User: The target is UPF0102 protein A2359_01320 from Candidatus Moranbacteria: MKTGSKEIGTTGETIAANYLLKNGYEILETNFQNDLGYRVGEIDIIAREKETGEIAFIEVKTRKKGSWGSENPELAITRAKYKKLTRIIGRYLRQNNLEDAPHRLDAIAIEMDVDLRKAKLRHLKYIYY

The starting design is a 63-residue minibinder: QIRFTLIGMKKRTDKEDKEQKKLNKAYKKAMEKGDDKEADRLFDEIFKFTIEHAIIAEYEIEL

How does it sit?

Advisor: Every structure and outcome here is a computed prediction, with nothing measured experimentally. The binder's second strand pairs with a target strand, its I55, A57, Y59 and I61 making backbone hydrogen bonds to target K125, H123, L121 and A119. Binder I2 and F4 rest on the target helix carrying N18. The binder's helices cover target L75, R79 and Y82 and the loop from I127 to Y129.

User: What does A39Q/A54Y/E58Y do?

Advisor: Binder A39 has no steady contact, while A54 touches target L124 and E58 target R122. The mutant ranks about level, so the start remains the incumbent, the best design so far. Both tyrosines keep the old partners and Q39 reaches target K83, to no net benefit.

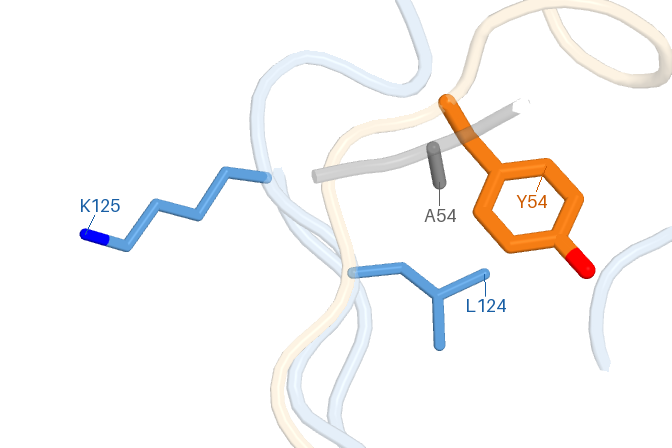
A54Y beside target L124 and K125, with the old side chain gray, the new one orange and target residues blue. Dashes in these pictures mark polar contacts in a single prediction; some don't hold up in repeat predictions, and the text doesn't count them.

User: And I2M/M31E?

Advisor: I2 lies against target N18 and hydrogen-bonds through its backbone to target K22; M31, in the first helix, has no regular partner. This mutant outperforms the start in silico and becomes the incumbent. M2 touches target I15 and N18, while E31 forms a salt bridge with target R79. Charge pairing plausibly helps, though neither change is isolated.

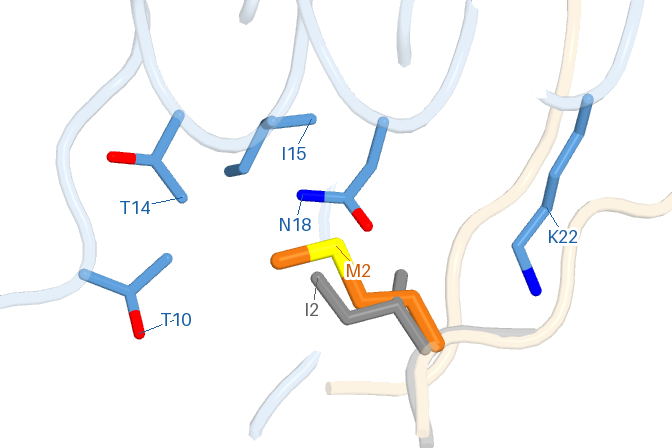
I2M with target I15, N18 and K22.

User: What about E31D/A39Q/L63F?

Advisor: E31 and A39 now both meet target R79, and the terminal L63 touches target I15, R117 and K118. The prediction is essentially unchanged, and the incumbent stays. D31 pairs with target R87 instead, while binder D44 picks up R79, perhaps compensating. F63 trades target I15 for T10 and M112.

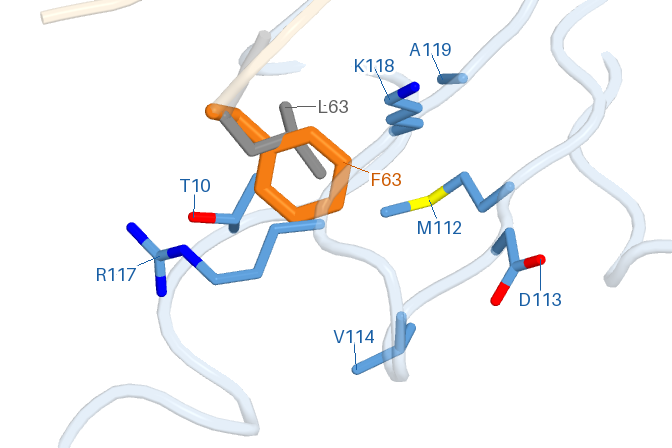
L63F among target T10, M112, R117 and K118.

User: How does A54L/I61R/E62F fare?

Advisor: A54 touches target L124, I61 sits against target A119 and L121, and E62 grazes target R117. The mutant ranks worse. The pose shifts and the strand pairing slips by two residues, so binder I55 bonds to target H123 and R61 to target R117. Replacing a hydrophobic anchor with a charge may cause the slip.

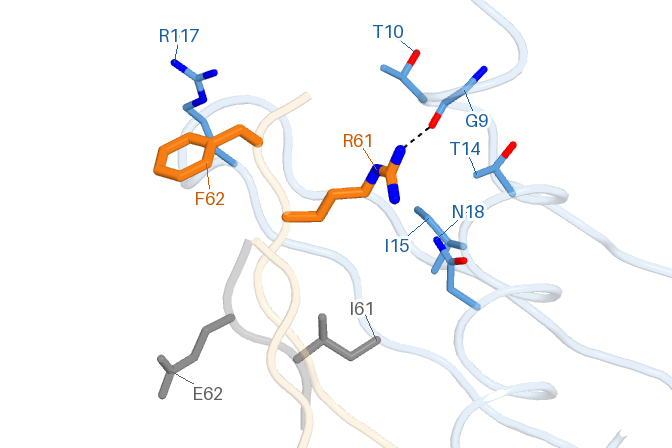
I61R/E62F near target I15, N18 and R117, with the old binder laid onto the new pose.

User: And M2D/F43I/A54I?

Advisor: M2 touches target I15 and N18, and A54 target L124. F43, in the second helix, nestles among target I77, T78, R79, Y82 and Y128. The modelled interface deteriorates. I43 keeps only R79 and Y82, and D2 loses the methionine's packing, so reduced hydrophobic coverage is a likely cause.

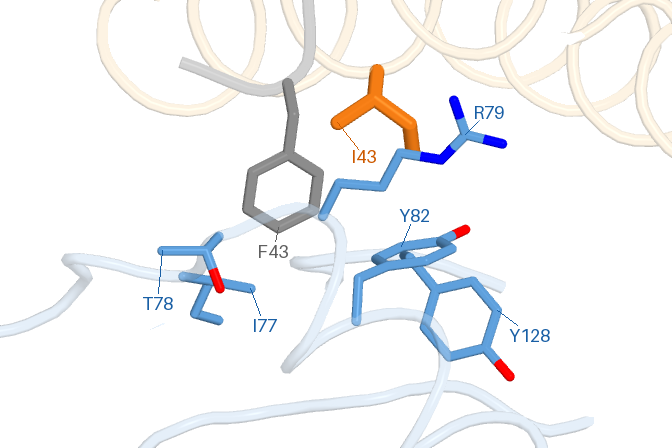
F43I with target I77, T78, R79, Y82 and Y128.

User: What happens with M2L/E31M?

Advisor: M2 lies on target I15 and N18, and E31 pairs with target R79. This one comes out behind in the prediction. L2 retains both partners, whereas M31 only brushes R79, which points to the lost salt bridge.

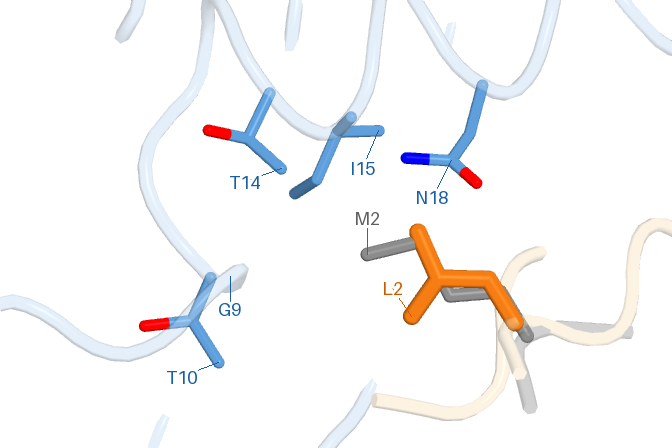
M2L beside target I15 and N18.

User: And N24V/A54P?

Advisor: In the incumbent, N24 of the first helix has no steady contact, and loop residue A54 touches target L124. The mutant ranks far better and takes over. V24 settles against target Y129, while P54 hardly reaches L124. Valine offers the aromatic ring a nonpolar surface, and proline may stiffen the loop before the pairing strand, but their contributions cannot be separated.

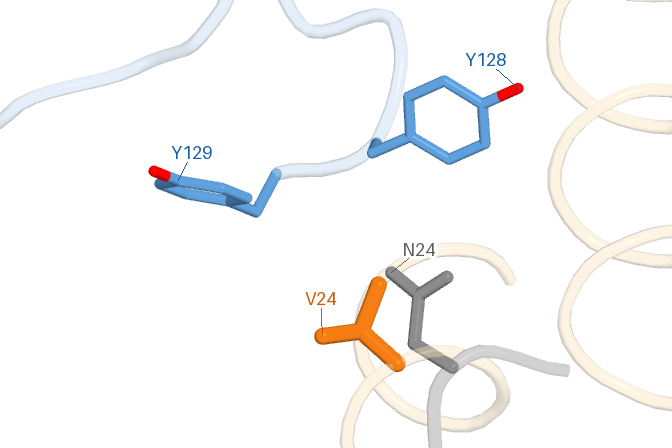
N24V with target Y128 and Y129.

User: What does E31Y/T50G do?

Advisor: E31 pairs with target R79; T50 touches target L124 and I127 and hydrogen-bonds to the latter's backbone. The mutant underperforms heavily in silico. Y31 finds no lasting partner, and G50 scarcely meets I127. Both losses probably matter, and glycine may also loosen the second helix.

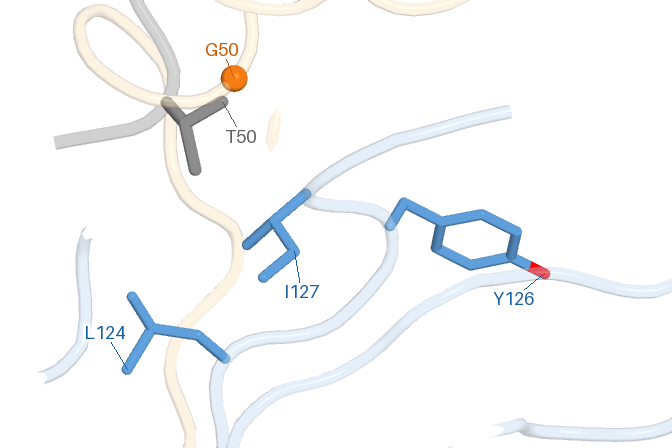
T50G beside target L124, Y126 and I127.

User: How about D40A/F47W/L63M?

Advisor: D40 forms a salt bridge with target R79. F47 touches target L75, A76 and Y128, and L63 target I15, R117 and K118. The modelled interface improves, making this the incumbent. W47 keeps those partners and adds target L124, M63 packs much as leucine does, and A40 gives up its bridge. Binder E31 now pairs with target K83 as well as R79. The larger ring may fill its site better, though it is not tested alone.

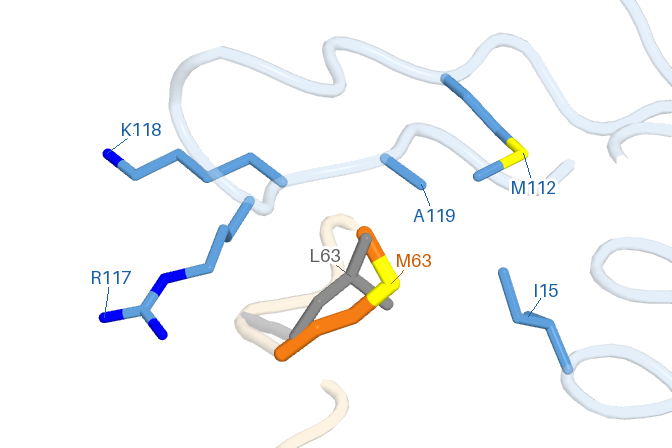
L63M among target I15, M112, R117 and K118.

User: And Y27R/E31R?

Advisor: Y27 leans on target Y82, and E31 bridges to target R79 and K83. The mutant comes out far behind in the prediction. Neither arginine holds a contact, and binder D36 loses its bridge to R79. This positive patch of the target probably repels them.

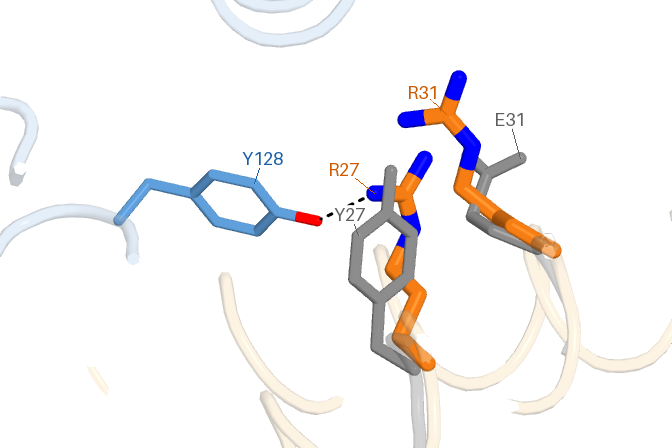
Y27R/E31R with target Y128, the old binder overlaid on the new pose.

User: What about R12L/F43D/E58Q?

Advisor: R12 skims target Y126, F43 contacts target T78, R79, Y82 and Y128, and E58 forms a salt bridge with target R122. This ranks far worse. L12 has no steady partner, and Q58 still touches R122. D43 bridges to R79 but loses the ring's packing, suggesting that a matching charge cannot replace aromatic bulk here.

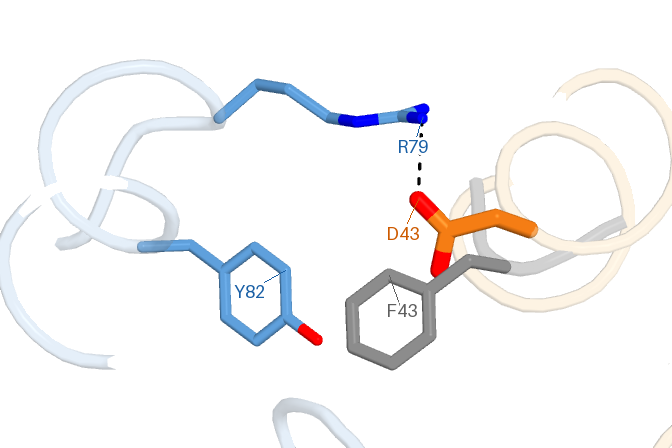
F43D near target R79 and Y82, the old binder overlaid on the new pose.

User: And Q20L/W47M?

Advisor: Q20 hydrogen-bonds to the backbone of target Y126, while W47 spans target L75, A76, L124 and Y128. The modelled interface deteriorates sharply. M47 retains only Y128, and L20 swaps the hydrogen bond for contact with target Y129. Methionine probably cannot cover the same hydrophobic surface, and the lost bond may add to the cost.

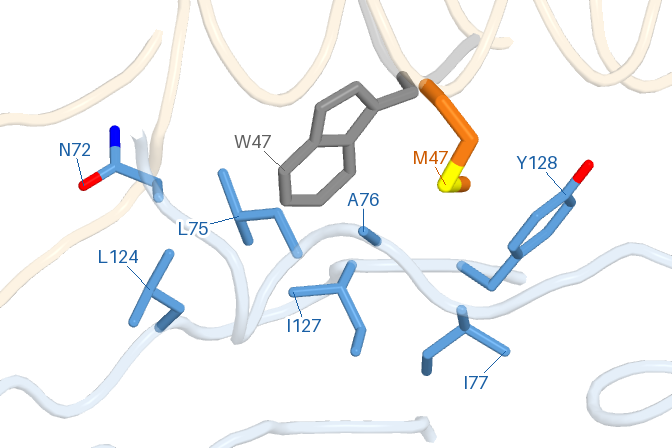
W47M among target L75, A76, L124 and Y128.

User: How does Q20M/I56T compare?

Advisor: Q20 has that bond to target Y126, and strand residue I56 lies across target R122 and L124. The mutant underperforms in silico. M20 also moves to target Y129, while T56 keeps both partners with less nonpolar surface. Both replacements of Q20 lose the hydrogen bond, hinting that it matters, though neither comes alone.

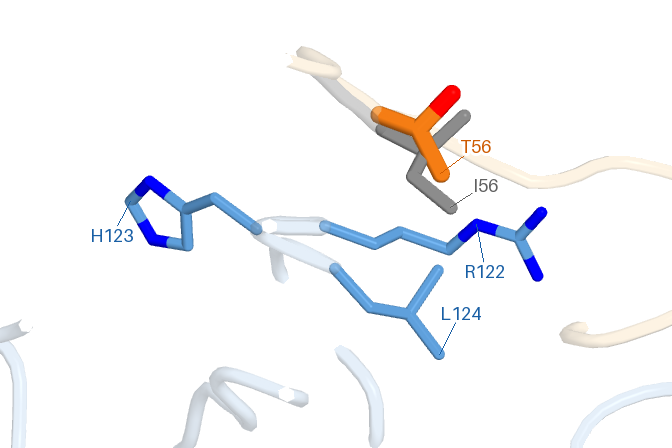
I56T beside target R122, H123 and L124.

User: And I56L/M63L?

Advisor: I56 touches target R122 and L124, and M63 target I15, R117 and K118. The result is roughly a tie, leaving the incumbent in place. Both leucines keep those partners, so similar hydrophobic residues seem interchangeable here. That also suggests L63M contributes little to the earlier gain.

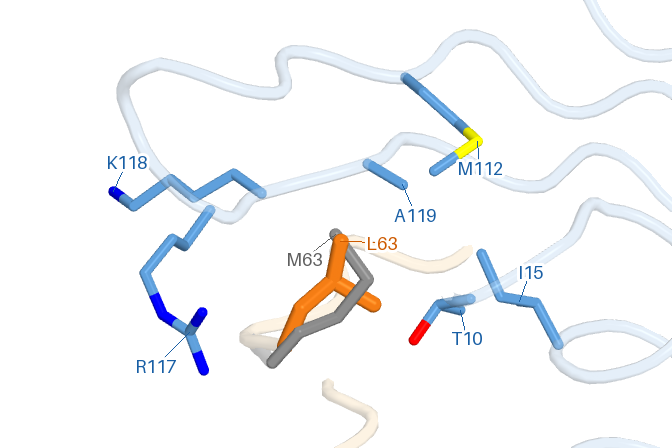
M63L with target I15, R117 and K118.

User: What does A39Y/I46V do?

Advisor: A39 just reaches target R79, and I46 rests on target Y128. The mutant comes out behind in the prediction. V46 still meets Y128 and Y39 presses against R79, but binder E31 loses its bridges to target R79 and K83. The bulky tyrosine may disturb that charge network.

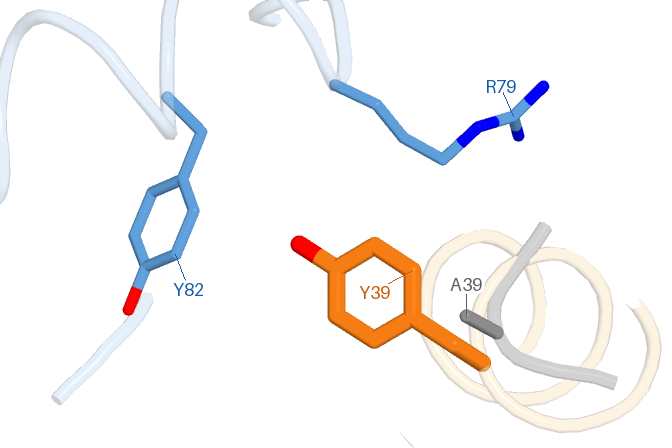
A39Y beside target R79 and Y82.

User: And E58F/Y59I?

Advisor: E58 pairs with target R122; Y59 touches target Y19 and L121 and hydrogen-bonds to target N23. The ranking hardly moves, and the incumbent stays. Packing and backbone pairing persist, so the lost salt bridge and side-chain hydrogen bond appear dispensable in this combination.

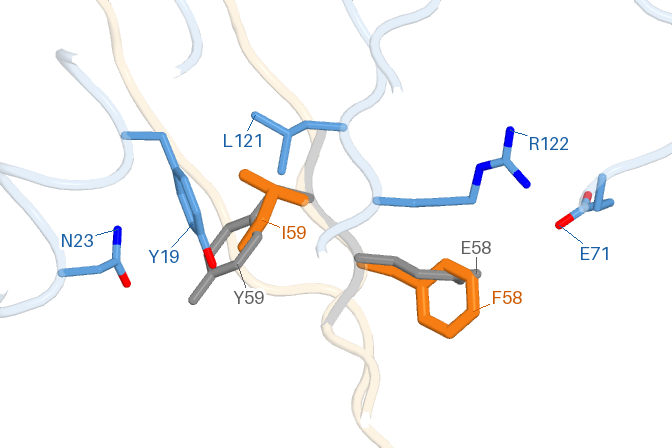
E58F/Y59I with target Y19, N23, L121 and R122.

User: Which design is best overall?

Advisor: The one carrying I2M/N24V/M31E/D40A/F47W/A54P/L63M, which ranks far better than the start and has a confidently predicted interface: QMRFTLIGMKKRTDKEDKEQKKLVKAYKKAEEKGDDKEAARLFDEIWKFTIEHPIIAEYEIEM

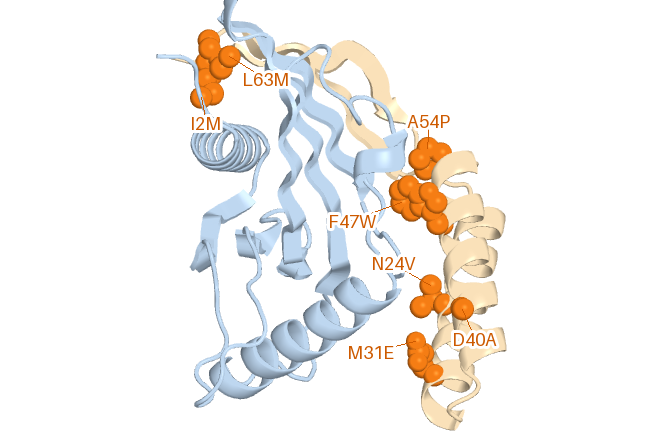
The final complex, with the target pale blue, the binder pale orange and side chains that differ from the start as orange spheres.

User: What does this target want from a binder?

Advisor: The predictions favor a strand paired with target A119 to K125, with hydrophobic side chains at binder 56, 59 and 61. Position 58 is tolerant, and 63 accepts leucine, methionine or phenylalanine. Binder M2 and F4 cover the target helix from I15 to K22.

On the binder's helices, they favor large aromatics at 43 and 47 around target Y128, valine at 24 against target Y129, threonine at 50, and glutamine at 20 to bond with the target backbone. An acid at 31 suits target R79 and K83, and proline fits the loop at 54.

Since the changes come in groups, each preference is an inference. On that basis, avoid positive charge at binder 27, 31 and 61, neutral residues at 31, smaller side chains at 43 and 47, glycine at 50 and a bulky ring at 39.